The target is a bacterial DUF1330 domain-containing protein, and the starting binder is a nanobody; residues in both are numbered sequentially along the chains shown.

Target: MPKGYIVAMYREVKDPKRLAAYAELAGQAIKEAGAKILVRGGRVKALESAVEERTVILEFPSFDAALEYFEGPSYQKALAALGEGAVVRELRAVEGVD
Starting nanobody: QVQLQESGGGLVQAGGSLRLSCAASGNILSDYDMGWYRQAPGKEREFVASIDNNGYAKYADSVKGRFTISRDNAKNTVYLQMNSLKPEDTAVYYCAVGFWVSPRQGNVWPYWGQGTQVTVSS

Predicted starting complex, target first:
């Protein structure tokens, strides 16, 4: 079964304290989902036309597991703590290869 | 919430050394960055050094070659070894915990310690 991935790129952090509160709760949701943190805030180098932005990559047992994590009550509690406007980011779920 | 406690400050003669420590406690993620800033009387707080989750360090030009930042992730502790101290290094030194965002924004630092005084006499 192919793994699922959530990929986030942070363009801007407007409220660092809310981001920190979000990150704590999201960390709990990641553990509950059995997800693996592959990338979270390591160095970024733009190789072609990219923007160097804080990047997070999470691995899940499947694409559907990634969606269940995002829609689940534990992660939604983290989103509520983040609130509107604390960050500007892109977030997507993608299916990997087997 | 994260609490930061600096220690190791004091009075030292020019040319001497000090080692600052900062222990972080509370609900901290293992992927946070740690840093040191300093503020001399009448001046803006300025960057000294930072170290990311993987141990990659950055330094202000004024301290390169004299100061070394390191971290012990098991203890959630960051250190600043300060050698060849000069009177210009006299300041309150603050520990910070946060995240790198981008070259434009740099790090954001939601958590700060209360500071420790370093005084370098000539």
């Amino acid at each position: 079964m192919p793994k699922g991935y959530i990929v986030a790129m942070y363009r801007e952090v407007k409220d660092p304290k809310r981001l920190a509160a979000y990150a704590e709760l999201a960390g709990q949701a990641i553990k509950e989902a059995g997800a693996k943190i592959l990338v979270r805030g390591g160095r970024v180098k733009a190789l072609e036309s990219a923007v160097e932005e804080r990047t997070v990559i999470l691995e899940f047992p499947s694409f559907d597991a990634a969606l269940e994590y995002f829609e689940g009550p534990s992660y939604q509690k983290a989103l509520a703590a983040l609130g509107e406007g604390a960050v500007v980011r892109e977030l997507r779920a993608v299916e990997g290869v087997d | 919430q994260v609490q930061l406690q600096e220690s190791g400050g004091g009075l030292v003669q020019a040319g001497g050394s000090l080692r600052l420590s900062c222990a972080a406690s509370g609900n901290i993620l293992s992927d946070y960055d740690m840093g040191w800033y300093r503020q001399a009387p009448g001046k803006e707080r300025e960057f000294v050094a930072s170290i990311d989750n993987n141990g990659y360090a950055k330094y202000a030009d004024s301290v390169k070659g004299r100061f070394t930042i390191s971290r012990d992730n098991a203890k959630n502790t960051v250190y600043l070894q300060m050698n060849s101290l000069k009177p210009e290094d006299t300041a309150v030194y603050y520990c910070a915990v946060g995240f790198w965002v981008s070259p434009r924004q740099g790090n954001v630092w939601p958590y700060w310690g209360q500071g420790t005084q370093v005084t370098v006499s000539s």

Every structure and every binding outcome described here was computed, not measured in a lab.

Mutant 1: Y56I/F99L/Q105R

This mutant carries one CDR2 substitution, Y56I, and two in CDR3, F99L and Q105R. Predicted binding is much weaker, so the template stays as it was. In the template, Y56 hydrogen-bonds and rests against the target's R43, F99 covers L19, A20 and R54, and the Q105 side chain hydrogen-bonds to the backbone of V13. The mutant's pose is too uncertain to read new contacts from. Isoleucine has no polar group to hydrogen-bond R43, which may contribute, but three edits at once can't be separated.

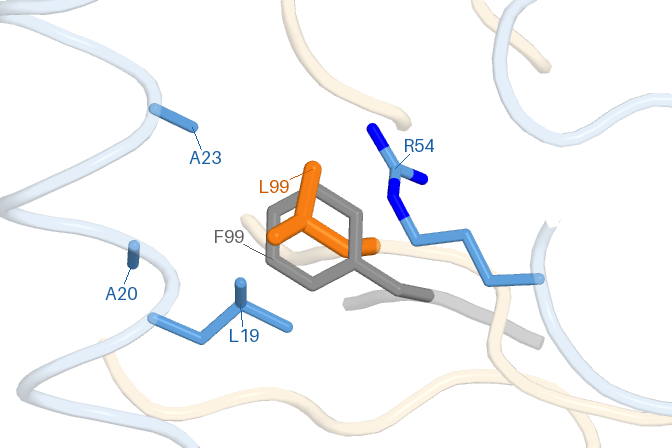
Close-up of F99L, with the old side chain in gray, the new one in orange and target residues L19, A20, A23 and R54 in blue. Here and below, any dashes link polar atoms that lie close in one sampled model; the text follows the consensus of the predictions, so the two can differ.

Mutant 2: Q105A

Here Q105 in CDR3 becomes alanine, and nothing else changes. The modelled interaction gets much weaker, and the template is kept. Q105 lies against the target's V13 and hydrogen-bonds to its backbone through the side-chain amide. Alanine has no group that can make that bond, which probably explains much of the loss. The model doesn't settle on a trustworthy pose, so there is no replacement contact to describe. As a single substitution, this one does point to Q105 itself.

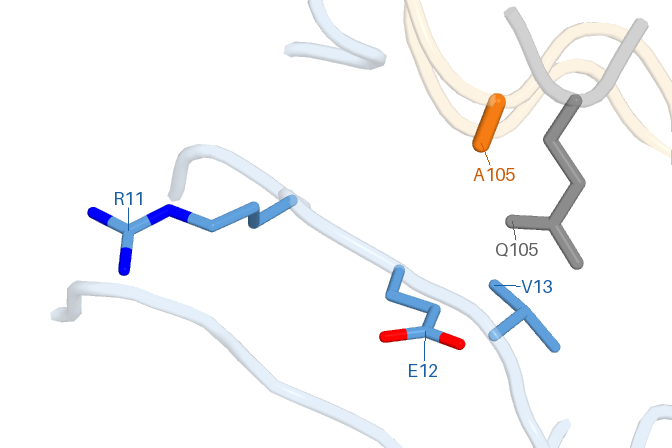
Close-up of Q105A, the variant laid onto the earlier design's pose, with target residues R11, E12 and V13.

Mutant 3: F99L/P110Y/Y111I

All three substitutions are in CDR3: F99L, P110Y and Y111I. Predicted binding drops a long way, and the template doesn't change. L99 still reaches L19, A20 and R54, and adds A23. The neighbors do less well: P110 touched P16, K17 and A20, whereas Y110 keeps only A20, and I111 loses the A20 contact that Y111 had. The whole pose shifts. W100 gains hydrogen bonds to the target, from its side chain to the backbone of G41 and from its own backbone to R54, but N27 loses E24 and Y56 loses its hydrogen bond to R43. Tyrosine is much bulkier than proline, so crowding at 110 may help cause the shift.

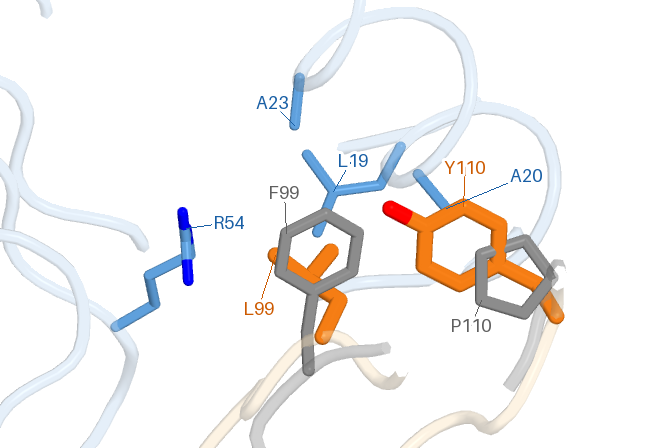
Close-up of F99L and P110Y, the old binder laid onto the new pose, with target residues L19, A20, A23 and R54.

Mutant 4: F99Y/S102G/Y111I

CDR3 changes again, with F99Y, S102G and Y111I. The result is a much weaker predicted interaction, and the template carries on. F99 sits against L19, A20 and R54, Y111 against A20, and S102 only grazes E52. No dependable pose comes out for the mutant, so the fate of these contacts is unknown. Tyrosine keeps the aromatic ring of F99 but adds a polar hydroxyl, which may be unwelcome beside L19 and A20. The other two edits could matter just as much.

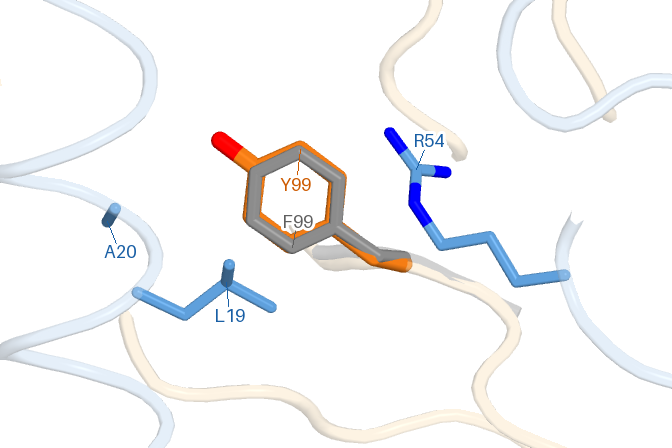
Close-up of F99Y, the variant laid onto the earlier design's pose, with target residues L19, A20 and R54.

Mutant 5: Y56V/R104K/Y111S

This one joins Y56V in CDR2 with R104K and Y111S in CDR3. Predicted binding is much weaker once more, and the template holds. Y56 has its hydrogen bond and broad contact with R43, Y111 lies on A20, and R104 makes only slight contact with R11. The mutant's placement is unreliable, so no new contacts can be listed. Valine and serine are both small and lack an aromatic ring, so they probably cover R43 and A20 less well. R104K keeps the positive charge, but its share in the result can't be isolated.

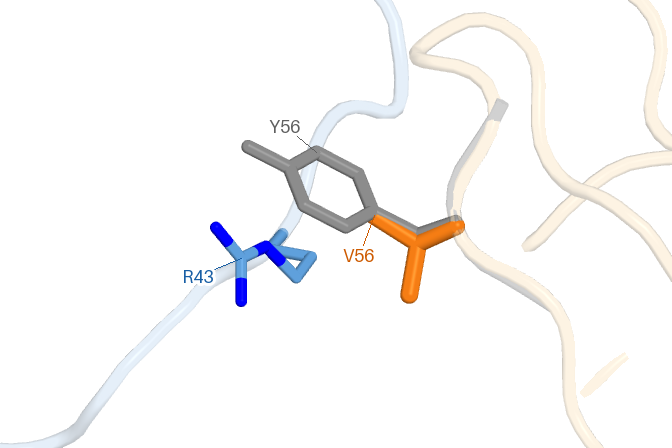
Close-up of Y56V, the variant laid onto the earlier design's pose, with target residue R43.

Mutant 6: L29D/S30T/Y111F

Two CDR1 substitutions, L29D and S30T, are paired with Y111F in CDR3. The modelled interaction gets stronger, so this mutant becomes the template. L29 rested on A23; D29 instead forms a salt bridge with the target's R40. T30 makes no lasting contact, where S30 had brushed R40. F111 still covers A20, without the hydroxyl. V101 also gains contact with E12, while P110 lets go of A20. The opposite charges of D29 and R40 offer a likely reason for the gain, though the three edits were never tested apart.

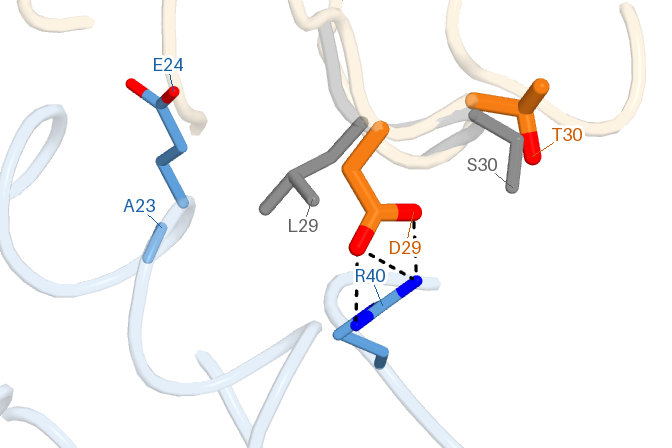
Close-up of L29D and S30T, with target residues A23, E24 and R40.

Mutant 7: D31S/D52E/V101Y

The edits fall in all three loops: D31S in CDR1, D52E in CDR2 and V101Y in CDR3. Predicted binding is much weaker, and the template remains the previous mutant. There, D31 forms a salt bridge with R40, D52 only skims R43, and V101 touches E12 and V13 while sharing a backbone-to-backbone hydrogen bond with R54. The new pose can't be trusted, so it isn't clear which contacts survive. Tyrosine is far larger than valine and may not fit at 101, but the other edits remain possible causes.

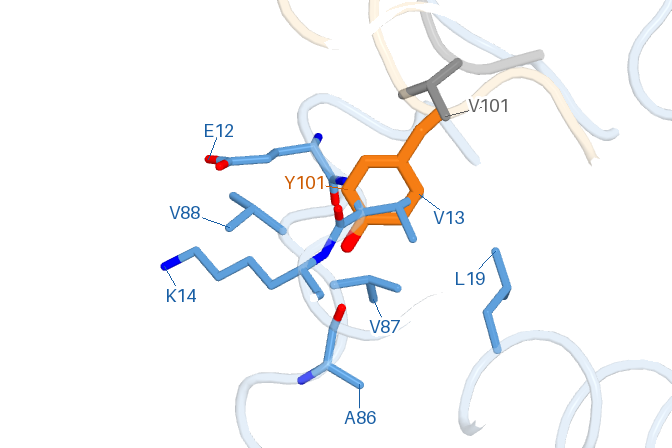
Close-up of V101Y, the variant laid onto the earlier design's pose, with target residues E12, V13, K14, L19, A86, V87 and V88.

Mutant 8: Y32L/D52N/Y56F

Y32L in CDR1 is combined with D52N and Y56F in CDR2. Predicted binding is essentially unchanged, and the template is retained. F56 stays against R43 just as Y56 did, and N52 keeps the same slight touch on R43 that D52 had. L32 loses a contact with A20 that was marginal anyway. Phenylalanine keeps the aromatic ring and drops only the hydroxyl, so the ring is probably the more useful part of Y56 in this template.

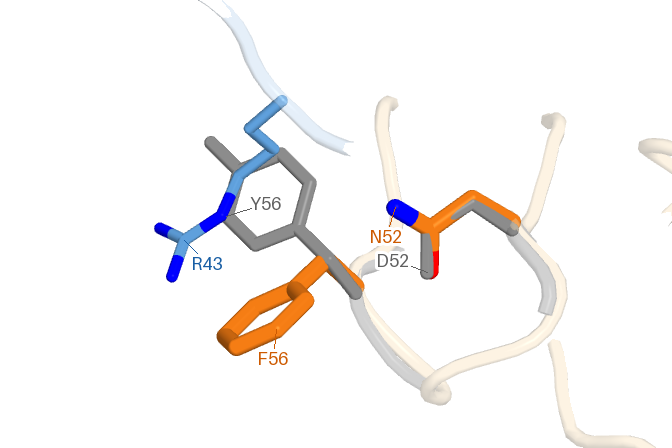
Close-up of Y56F and D52N, with target residue R43.

Mutant 9: Y56F/W100H/S102N

Y56F in CDR2 returns, now with W100H and S102N in CDR3. The modelled interaction is weaker, and the template isn't replaced. F56 again rests on R43. N102 gains something: its side chain hydrogen-bonds to the backbone of R11, where S102 had only grazed E52. The clear loss is at 100, where W100 spans V44, E52, E53 and R54 but H100 only just meets R54. Histidine's smaller ring covers less surface, which may outweigh the new hydrogen bond.

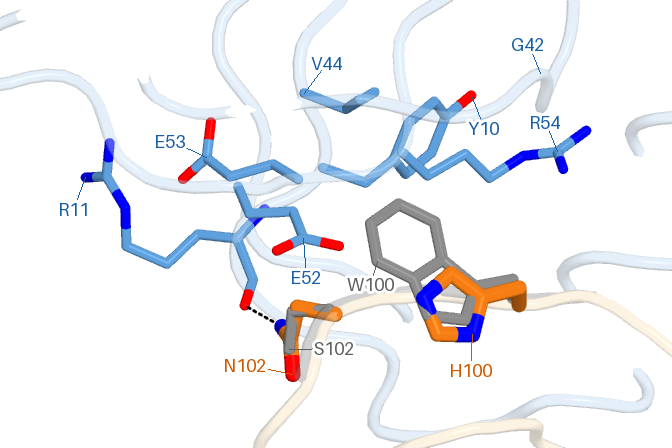
Close-up of W100H and S102N, with target residues Y10, R11, G42, V44, E52, E53 and R54.

Mutant 10: N27H/Y56E/V101Y

This mutant takes N27H in CDR1, Y56E in CDR2 and V101Y in CDR3. Predicted binding is much weaker, leaving the template alone. H27 preserves both the hydrogen bond and the contact with E24. E56, despite a charge opposite to R43's, makes no lasting contact with the target. Y101 reaches V13, L19 and R54, but the pose moves and W100 gives up V44, E52 and E53. W100 picks up hydrogen bonds to G41 and R54, and P103 meets G42, without rescuing the prediction. The bulk of Y101 may drive the shift, though Y56E is also a candidate.

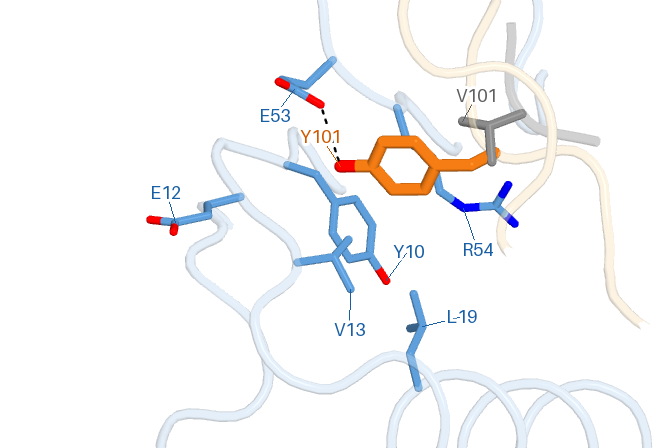
Close-up of V101Y, the old binder laid onto the new pose, with target residues Y10, E12, V13, L19, E53 and R54.

Mutant 11: N27H/F99Q/R104W

N27H in CDR1 comes with F99Q and R104W in CDR3. The modelled interaction gets weaker, and the template stands. H27 again keeps its contacts with E24. W104 finds V51, where R104 had only light contact with R11 and E12. F99 covered L19, A20 and R54, but Q99 keeps R54 alone. A polar amide is a poor match for the hydrophobic L19 and A20, a plausible reason for the drop, although R104W may contribute.

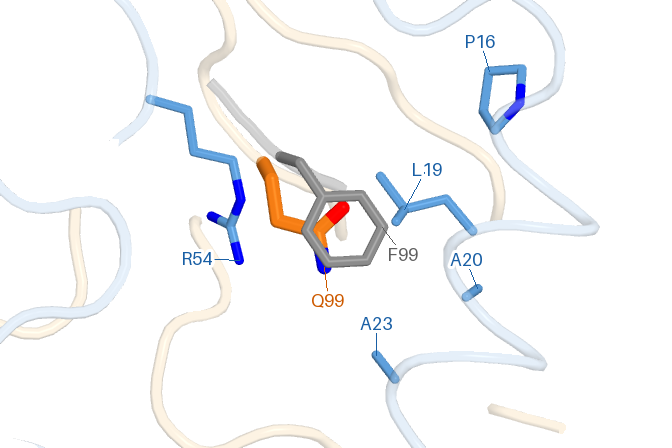
Close-up of F99Q, with target residues P16, L19, A20, A23 and R54.

Mutant 12: S102N

S102N in CDR3 is now made alone. Predicted binding is stronger, and this mutant becomes the template. S102 had little to do beyond grazing E52. The N102 side chain hydrogen-bonds to the backbone of R11 and also rests against E53. Asparagine's longer side chain, ending in an amide, probably reaches a partner that serine doesn't. The same hydrogen bond appeared in mutant 9, so the weaker prediction there likely came from its other edits.

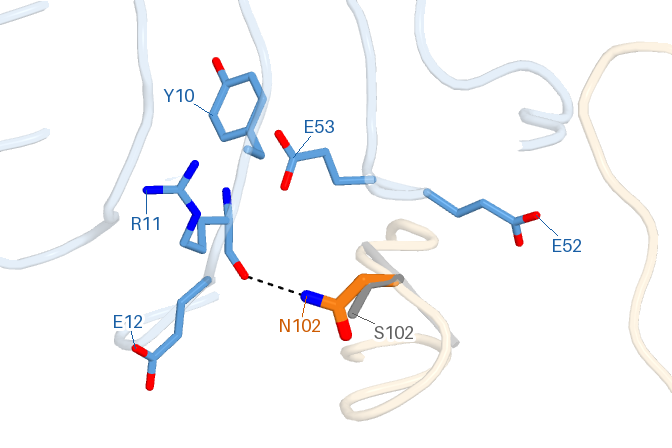
Close-up of S102N, with target residues Y10, R11, E12, E52 and E53.

Mutant 13: P110L

The only change is P110L in CDR3. The modelled interaction is weaker, so the template keeps P110. P110 touches P16 and K17; L110 keeps P16, swaps K17 for L19 and A20, and so has no shortage of hydrophobic contact. The cost appears elsewhere: F99 loses A20, and N27 loses its hydrogen bond and contact with E24. V2 takes up E24 instead, and Q105 gains contact with V13. Leucine's extra bulk may be displacing F99 from A20.

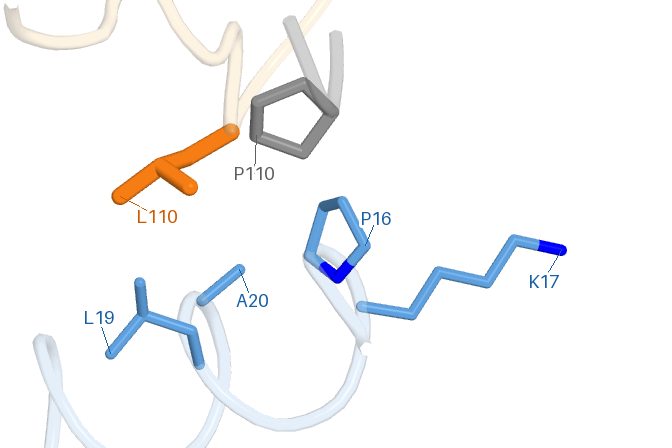
Close-up of P110L, with target residues P16, K17, L19 and A20.

Mutant 14: F99R

F99 in CDR3 becomes arginine, with no other edit. Predicted binding is much weaker, and the template is unaffected. F99 lies over L19 and A20 and alongside R54. Arginine brings a positive charge to a site that already holds the target's R54 and two hydrophobic side chains, so repulsion is a reasonable suspicion. No reliable pose emerges to show where R99 goes.

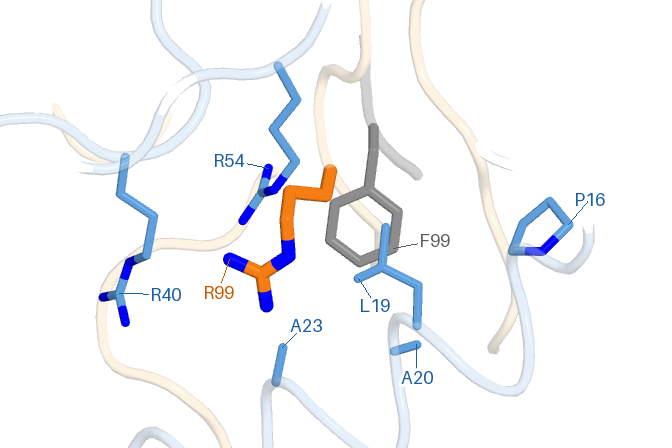
Close-up of F99R, with target residues P16, L19, A20, A23, R40 and R54.

Mutant 15: Y56W/Q105H/P110D

Y56W in CDR2 is joined by Q105H and P110D in CDR3. The modelled interaction gets much weaker, and the template persists. W56 no longer holds R43, even though it is aromatic. H105 touches V13 and P16 but loses the hydrogen bond to the V13 backbone, and D110 has only a faint contact with A20 in place of P16 and K17. The pose shifts too: N27 leaves E24 and W100 trades V44 for G41, while F99 gains A23. The missing hydrogen bond at 105 is one likely contributor, among several.

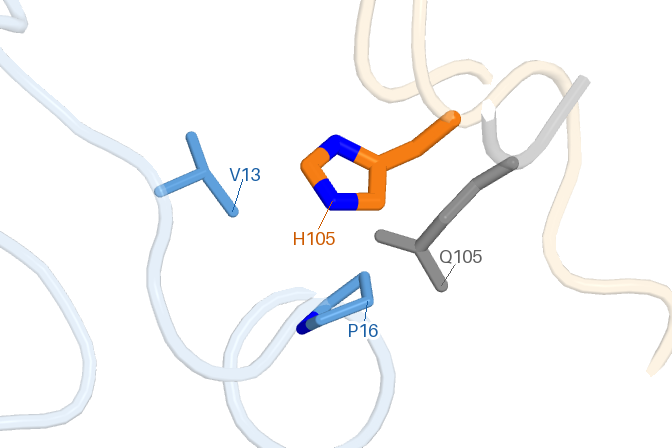
Close-up of Q105H, the old binder laid onto the new pose, with target residues V13 and P16.

Mutant 16: D31Y

In CDR1, D31Y is tested by itself. Predicted binding stays about level, so the template isn't changed. D31 forms salt bridges with R40 and R54. Y31 gives those up, yet it still lies against R40 and adds I37. The larger aromatic contact may roughly compensate for the lost charge pairing.

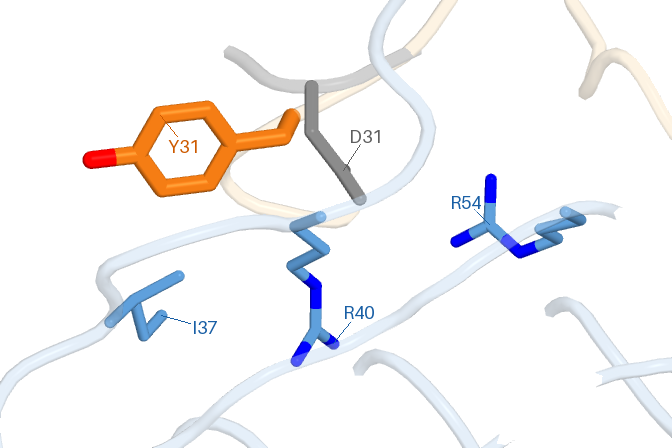
Close-up of D31Y, with target residues I37, R40 and R54.

Mutant 17: D31P/Y32W/N102K

D31P and Y32W in CDR1 accompany N102K in CDR3. Predicted binding is much weaker, and the template survives. The contacts look surprisingly intact: K102 still hydrogen-bonds to the R11 backbone and rests on E53, W32 keeps the slight touch on A20, and P31 stays against R40 without the salt bridges. W100 does lose E52. None of this accounts for so large a drop, and the edits can't be told apart.

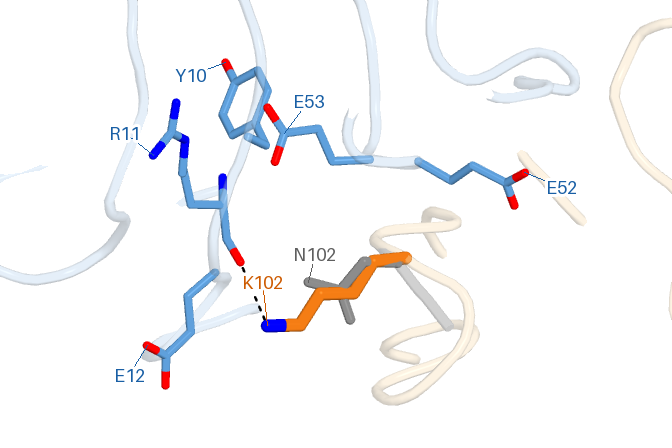
Close-up of N102K, with target residues Y10, R11, E12, E52 and E53.

Mutant 18: N27K/P110A

N27K in CDR1 is paired with P110A in CDR3. The modelled interaction gets stronger, and this mutant becomes the template. A110 keeps both P16 and K17 despite being smaller than proline. K27 has only slight contact with E24 and Q28, giving up N27's hydrogen bond to E24. Nearby, D29 now touches E24 and Y32 settles on A20. Lysine's positive charge suits the neighborhood of the acidic E24, but the contacts don't show which edit brings the gain.

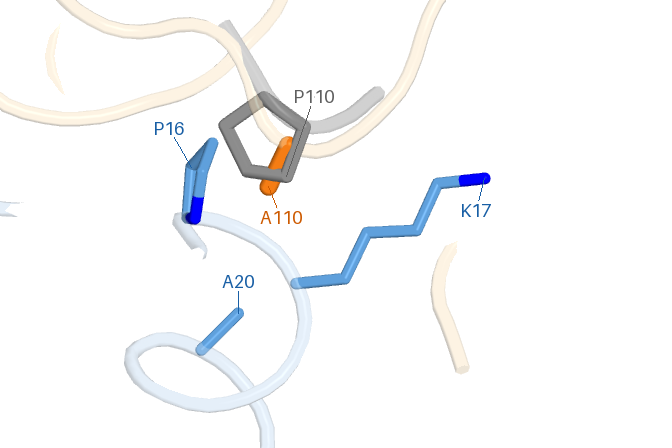
Close-up of P110A, with target residues P16, K17 and A20.

What the target wants

Mutant 18 is the best design overall, with much stronger predicted binding than the starting nanobody.

Final nanobody: QVQLQESGGGLVQAGGSLRLSCAASGKIDTDYDMGWYRQAPGKEREFVASIDNNGYAKYADSVKGRFTISRDNAKNTVYLQMNSLKPEDTAVYYCAVGFWVNPRQGNVWAFWGQGTQVTVSS

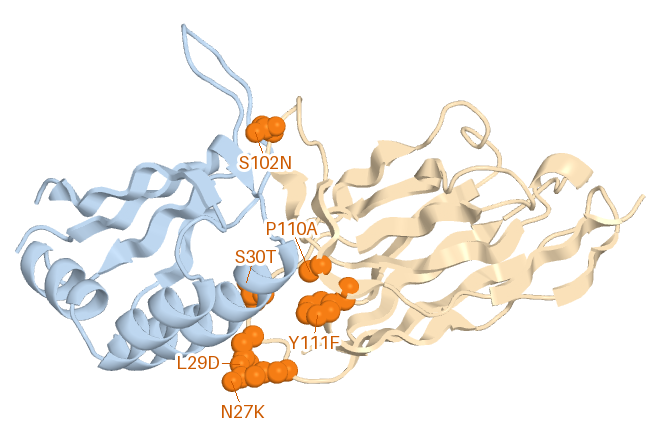
The whole final complex, with the target in pale blue, the binder in pale orange and the side chains that differ from the start as orange spheres.

The predictions favor a CDR3 that does most of the work. Position 99 wants phenylalanine over L19, A20 and R54: arginine alone is very costly there, and leucine, tyrosine and glutamine all appear only in weakened combinations. Position 105 wants glutamine, whose side chain bonds to the V13 backbone. Position 102 favors asparagine, which reaches the R11 backbone.

Other CDR3 lessons are less certain. Tryptophan at 100 covers V44, E52, E53 and R54, and its one replacement, histidine, came with other edits. Valine at 101 looks preferable to tyrosine, which was never tried alone. At 110, compact residues seem to suit P16 and K17: leucine alone weakens the prediction, while alanine sits in a strengthened pair. At 111, phenylalanine or tyrosine covers A20, and isoleucine and serine appear only in failing combinations.

In CDR2, position 56 favors tyrosine or phenylalanine against R43; isoleucine, valine, glutamate and tryptophan all sit in much weaker mutants. In CDR1, acidic residues suit the area around R40, but D31 isn't essential, since tyrosine does about as well. D29 arrived in a strengthened trio, and in the final model it hydrogen-bonds Q28, leaving the R40 salt bridge to D31. Lysine at 27 is promising but unproven by itself.

What to avoid, on these predictions, is positive charge or lost aromatic cover at 99, loss of the side-chain hydrogen bond at 105, and extra bulk at 110, with bulk at 101 a probable addition.